Fitting a helical minibinder to threonylcarbamoyl-AMP synthase

A surface made mostly of loops, with charged side chains and serines scattered among a few greasy patches, is awkward to bind. Its polar groups are already well served by water, so a binder must replace the hydrogen bonds it displaces. That was the problem posed by this site on threonylcarbamoyl-AMP synthase from Gammaproteobacteria.

The target sequence: MQTIDSYTASNLLHDGEIIIYPTESIYGIGCDPWNESSVNKIYEIKNRPSNKPMIIVGSDIAQIEKLVDVRSLNRSVIDSWPGHSTWLIPSDKSCPPWLKDAITAKVAIRISEHETVKKLCIDFGKPLISTSANLSEVLPSKDKAEIEKIFSSSIEYIVEGSLGGSESPSIIRDMLTGEIVRS

The starting binder, 64 residues in three helices: MSEREREIKNLLDAYEEAVKNLDADPMVVDYVVESLGEIGDPEAVKRFRELRKRRQRRKAEAAQ

Modelled complex:
Amino acid sequence: MQTIDSYTASNLLHDGEIIIYPTESIYGIGCDPWNESSVNKIYEIKNRPSNKPMIIVGSDIAQIEKLVDVRSLNRSVIDSWPGHSTWLIPSDKSCPPWLKDAITAKVAIRISEHETVKKLCIDFGKPLISTSANLSEVLPSKDKAEIEKIFSSSIEYIVEGSLGGSESPSIIRDMLTGEIVRS
Amino acid sequence: MSEREREIKNLLDAYEEAVKNLDADPMVVDYVVESLGEIGDPEAVKRFRELRKRRQRRKAEAAQ
Repeated sequence: MQTIDSYTASNLLHDGEIIIYPTESIYGIGCDPWNESSVNKIYEIKNRPSNKPMIIVGSDIAQIEKLVDVRSLNRSVIDSWPGHSTWLIPSDKSCPPWLKDAITAKVAIRISEHETVKKLCIDFGKPLISTSANLSEVLPSKDKAEIEKIFSSSIEYIVEGSLGGSESPSIIRDMLTGEIVRS
Repeated sequence: MSEREREIKNLLDAYEEAVKNLDADPMVVDYVVESLGEIGDPEAVKRFRELRKRRQRRKAEAAQ
């Protein structure tokens, strides 16, 4: 697996490549959210059902304006970002169908404060698909060498950087109800 | 019990429910697995693996 910088990663993302990158707690898998083929390939690599969305992570609210009506964001959402909270938000009409819940039409969004994630989003000029670097129902590893062993046959690139210091899981909340998503 | 211990208990309880109900929401299953991996508690990991084996066995039985 080739270790790359954020600038190289941005070019590869625009070409439809899939990358592994460090996040606040664990490694993530990402791609261009608007590249349907790349999004579908991540579902295949993870053996994960595609009827529920993967999280989309951005560097700032301006990056998500084609996914949701940013004027509809409430104070709880805005005050939580950048940070740990992922929000399920009603999608905008411009949001591609492969990025949202097949039934509720909600999209899962987070604005990250992690240095590497922010730089990736800024250099790419778009938000990223973000899902944990694990196979479905297999615990994710924090060890780069183990990540490379698991994914080297399917993903060629890993972005340089350190995992953040967080040991707390991110929280998923519904914007309209405020409820923590549990089931 | 500590806040971390409470989080772990809630996560394991949610996954144990997914053992009982094979149509558990995949977003909830993803959240539990990712969160237990982020926490990395050795006893929680051991318990999760036991539950996962039971869930895989039930899935295999249901597919027959």

At each step, a script made one or more swaps in the parent sequence, meaning the best design so far. All structures and binding effects here were computed, not measured.

With G37Y+E38S, the first step, the binder was predicted to hold the target far less avidly. Binder G37 had sat just within reach of target L139, P140 and K142, while binder E38 lay against target S25, I26 and P169. The variant could not be placed reliably. Tyrosine may have crowded the loop, but the swaps were not separated.

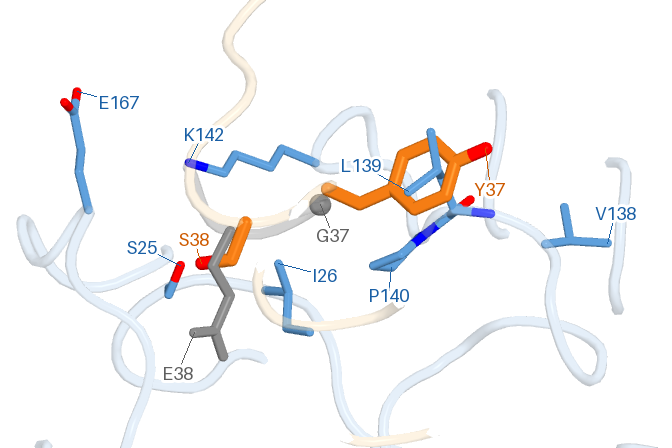
G37Y+E38S laid onto the earlier pose near target S25, I26, L139 and K142, with old side chains gray, new ones orange and target residues blue. Throughout, dashed lines are the polar contacts of just the one model drawn; the text goes by what most predictions agree on, which may be fewer bonds.

Y31G left the parent sequence the better binder in the prediction. The binder's tyrosine had only brushed target S170 and I172, and glycine barely reached target R182. Such faint contacts did little to explain the loss.

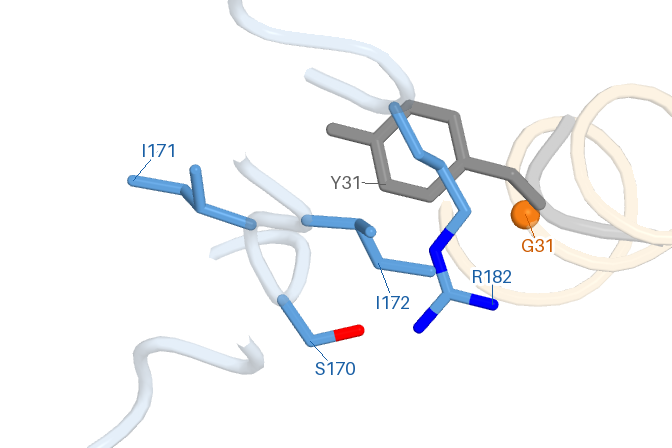
Y31G beside target S170, I172 and R182.

Y15H+D25K+F48L was predicted to weaken binding greatly, and gave no dependable pose. Binder Y15 had hydrogen-bonded to target E137, D25 had formed a salt bridge with target K52, and F48 had rested on target L139. Shrinking two aromatic side chains and setting lysine against lysine could each have hurt.

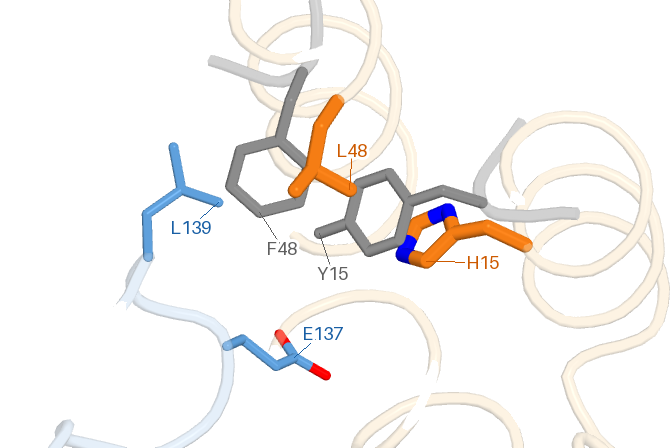
Y15H and F48L with target E137 and L139.

The computed effect of E38Q, judged against the parent sequence, was about neutral, and it was not kept. Glutamine still touched target S25 but gave up I26, P169 and a backbone hydrogen bond to K142, while binder P26 picked up target R48. The negative charge appeared dispensable.

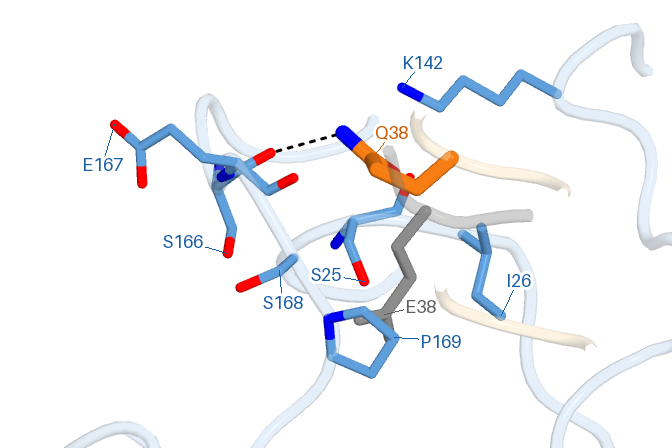
E38Q among target S25, I26, K142 and P169.

V45E seemed favorable to binding in the model and entered the parent sequence. Glutamate leaned on target L139 as valine had, presumably through its methylene groups. Binder F48 gained contact with target E137, and binder E34 lost its hydrogen bond to target S132, so the contacts offered no clear reason for the gain.

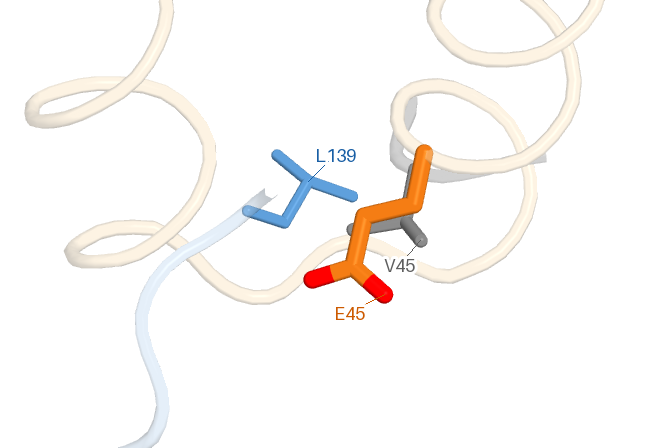
V45E next to target L139.

With K20E+M27F+E38Q, the binder was expected to bind more avidly, and all three swaps were carried forward. Binder position 20 made no lasting contact either way. Phenylalanine kept methionine's contact with target K52 and traded P53 and L88 for S183. Glutamine this time added packing against target I26 and P169 and backbone-mediated hydrogen bonds with S25 and S170. Since E38Q alone had been neutral earlier, the credit belonged to the combination.

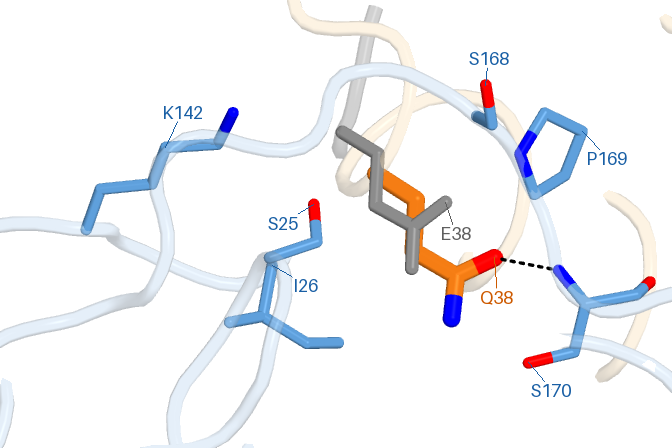
E38Q with target S25, I26, K142, P169 and S170.

R4K+Q38K left the parent sequence far ahead in predicted binding. Lysine at binder position 4 lost arginine's salt bridge to target E167. Lysine at 38 stayed against target S25, I26 and P169 but dropped the hydrogen bond to the S170 backbone. Either loss could have mattered.

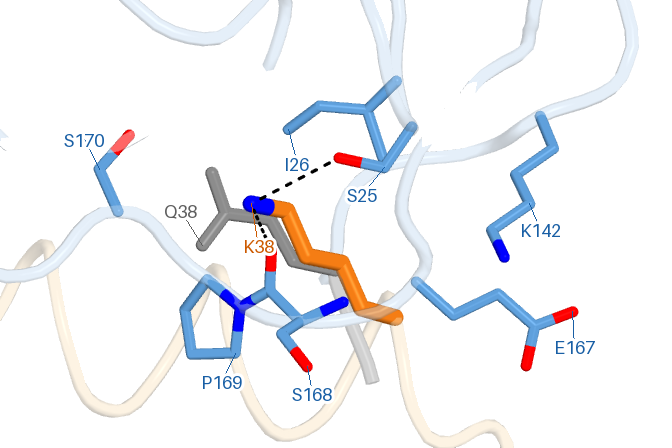
Q38K near target S25, I26, P169 and S170.

In the computational screen, R4Y+F27S+G37M weakened binding sharply, with no trustworthy placement on the target. It removed the arginine that paired with target E167 and the ring that lay on target K52 and S183, and added bulk at binder position 37. The blame could not be divided.

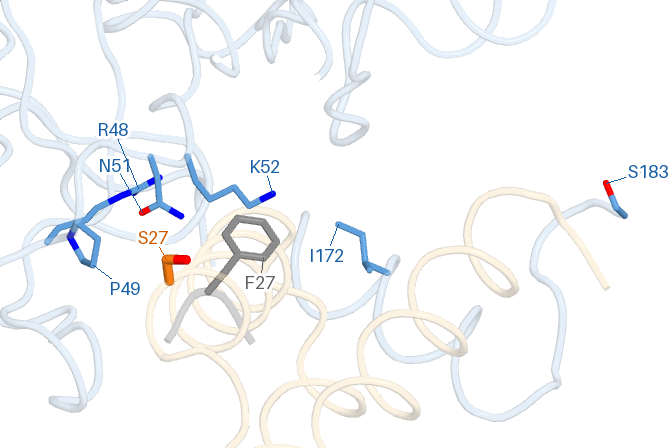
F27S near target P49, K52 and S183.

The modelled effect of V29I+I39L+E45I was a reduction in binding. The new isoleucines at 29 and 45 kept their respective contacts with target E137 and L139, but leucine at 39 came away from target P169, perhaps because it branches differently. The binder also lost the R4 salt bridge and the Q38 backbone bonds to target S25 and K142, despite new packing at the start of helix 2.

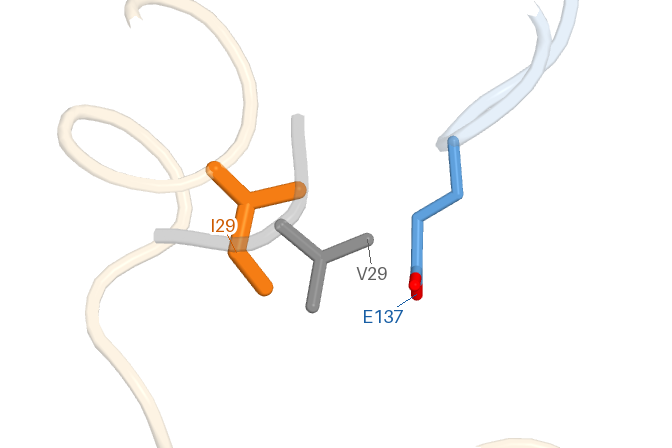
V29I beside target E137.

R4N appeared strongly unfavorable to predicted binding. Short, neutral asparagine lost the salt bridge to target E167, and binder Q38 lost its backbone bond to target S25. This lone swap suggested that helix 1 needed arginine's long, charged side chain, especially as lysine had also failed to hold the bridge.

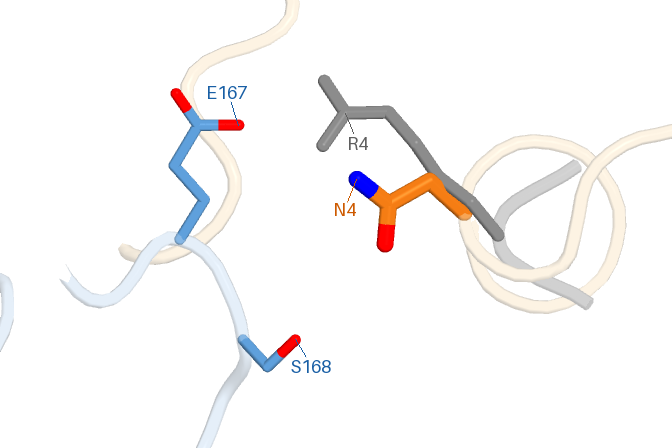
R4N with target E167 and S168.

With D30L+E34D+Q38A, the binder was computed to bind far less avidly. Leucine, like aspartate before it, hardly met target R48, while binder D34 gained a hydrogen bond to target S132. Alanine kept the backbone bond to target K142 and touched E167, but surrendered S25, I26, P169 and S170. Emptying that niche was a plausible cause, though not an isolated one.

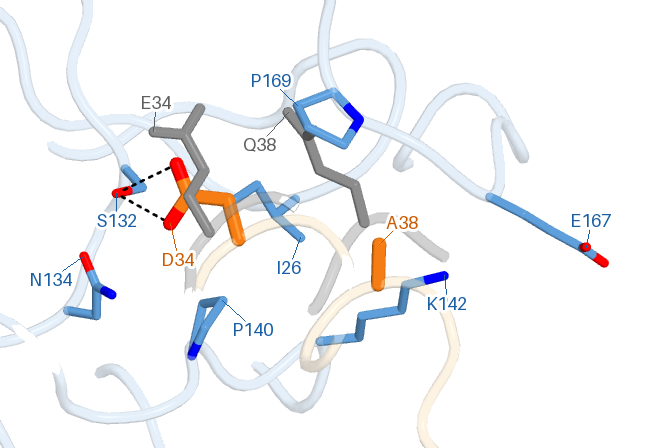
E34D and Q38A among target I26, S132, K142 and P169.

Set against P26E+D30E+G37W, the parent sequence remained much the better predicted binder. Yet every new side chain found partners: E26 hydrogen-bonded to target S136, E30 paired with target R48, and W37 spread over target S25, I26 and P140 through K142. Meanwhile, binder Q38 lost target S25, and binder R4 lost target E167. Tryptophan may have won its contacts by displacing more useful ones.

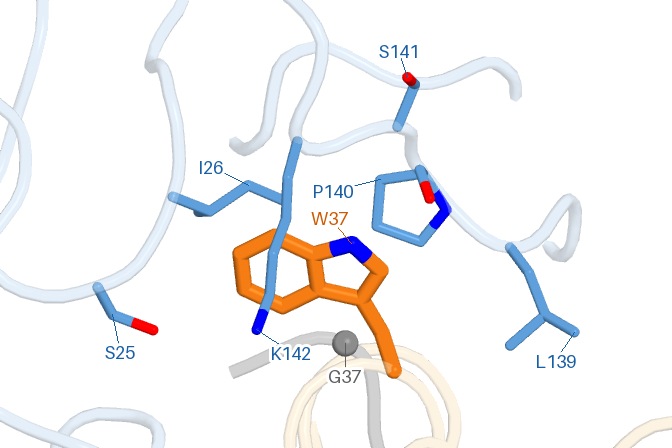
G37W beside target S25, I26, P140, S141 and K142.

Y15H on its own was predicted to weaken binding greatly. The hydrogen bond to target E137 disappeared, as did the contact between binder V33 and target L139. Histidine can donate a hydrogen bond, but it probably fell short of where tyrosine's hydroxyl had reached.

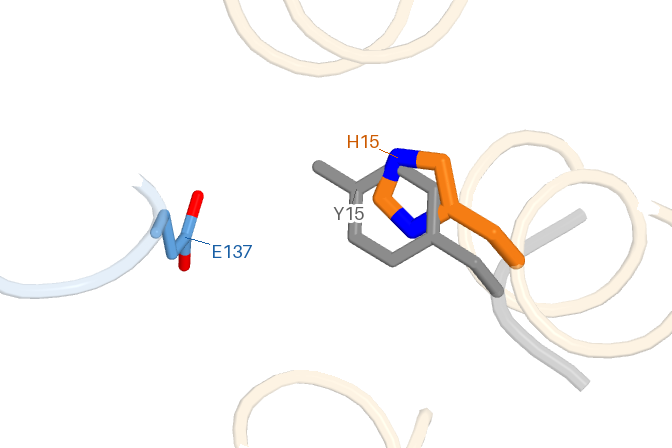
Y15H with target E137.

The predicted effect of E7D+Y31G was an improvement, and both swaps joined the parent sequence. The shorter aspartate drew back from target P169, glycine gave up tyrosine's packing on target I172, and binder E34 gained a salt bridge to target R182. Removing the ring may have made room for that pairing. However, Y31G alone had hurt the starting design, so any benefit apparently depended on E7D or the swaps adopted in between.

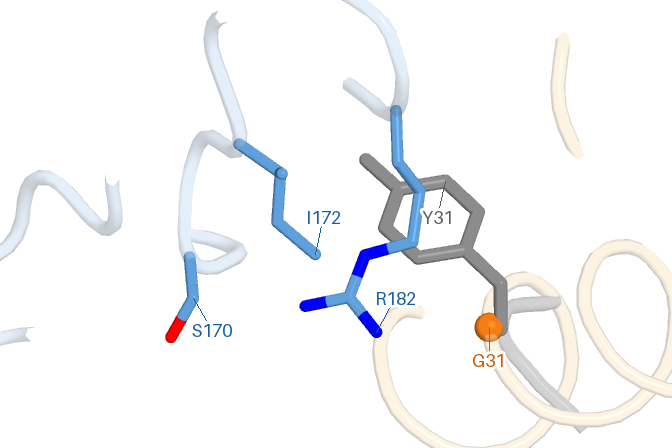
Y31G with target S170, I172 and R182.

D30N+Q38E seemed of little consequence for modelled binding and was set aside. Asparagine made new hydrogen bonds to target S136 and the E137 backbone, and glutamate retained all of glutamine's contacts. Once more, size and hydrogen bonding seemed to matter more at binder position 38 than the choice of acid or amide.

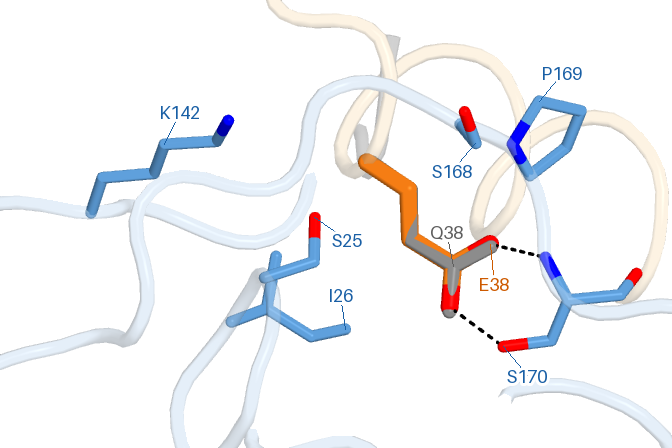
Q38E among target S25, I26, K142, P169 and S170.

With I39F+R55Y, the binder was expected to bind much less avidly. Phenylalanine held on to target P169 and added S168, but tyrosine lost arginine's packing and salt bridge with target E137. The binder's Y15 hydrogen bond and R4 salt bridge also went, and both had been missing in other large declines.

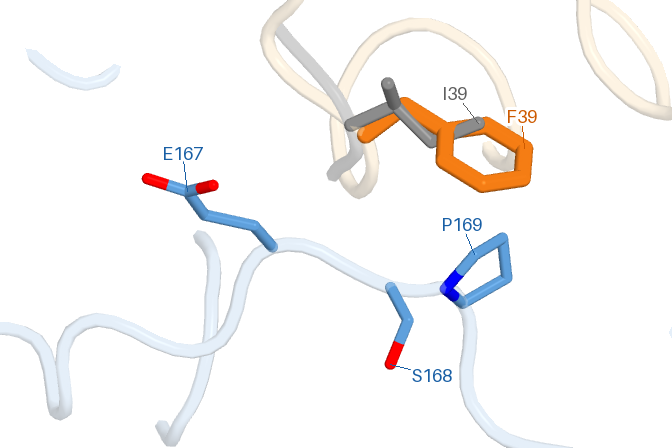
I39F next to target E167, S168 and P169.

V29L+V33P+K59R fell short of the parent sequence as a predicted binder. Leucine still met target E137, and proline still met E137 and L139, but arginine failed to keep lysine's salt bridge with E137. Binder Q38 also lost its backbone bond to target K142. Proline, which lacks a backbone NH, may additionally have strained helix 2.

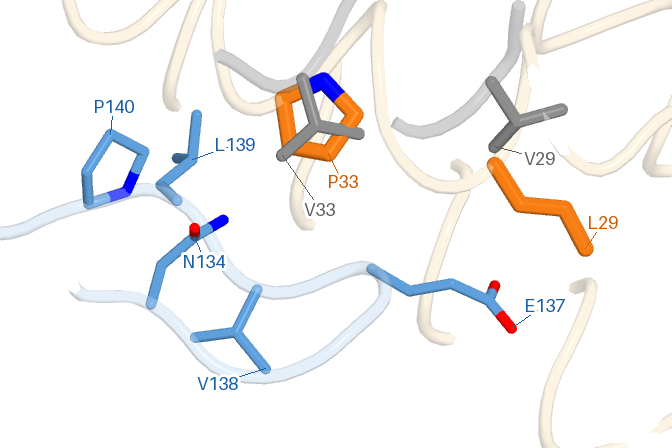
V29L and V33P near target E137, V138 and L139.

V33I+G37I+F48V was predicted to weaken binding severely, and no reliable complex emerged. All three binder positions had faced target L139, so the swaps redistributed bulk around a single leucine. Every replacement of binder G37 accompanied a large loss, suggesting a tight space, although none was tested alone.

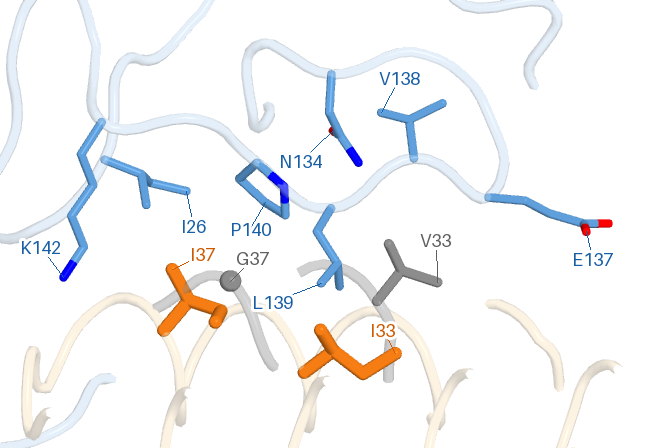
V33I and G37I near target I26, E137, L139 and P140.

The best design overall carried E7D+K20E+M27F+Y31G+E38Q+V45E. It was predicted to bind far better than the start, with a confidently modelled interface.

Its sequence: MSERERDIKNLLDAYEEAVENLDADPFVVDGVVESLGQIGDPEAEKRFRELRKRRQRRKAEAAQ

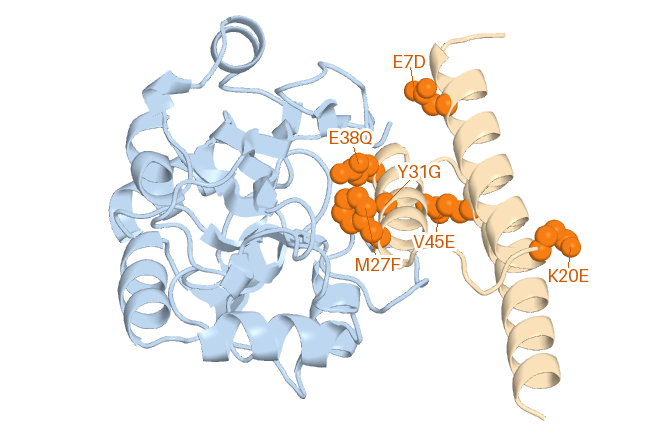
The final complex, with the target pale blue, the binder pale orange and side chains that differ from the start as orange spheres.

The predictions favored a binder that met the target's glutamates with long hydrogen-bond donors. Binder R4 paired with target E167, while binder Y15, R52, R55 and K59 surrounded target E137. The evidence was firmest for arginine at 4 and tyrosine at 15, where single swaps to shorter residues were very costly. Nearby, target L139 was covered by the binder's nonpolar V33 and F48 and by position 45, where glutamate was preferred to valine.

Along helix 2, the favored binder had glutamine or glutamate at 38 to fit among target S25, I26, P169 and S170, isoleucine at 39 against target P169, and glutamate at 34 facing target R182. Proline at 26 and phenylalanine at 27 rested on target P49 and K52. The predictions went against combinations that put bulk at 37, a small or positive residue at 38, proline at 33 or tyrosine at 55, and new contacts did not make up for losing the pairing with target E167.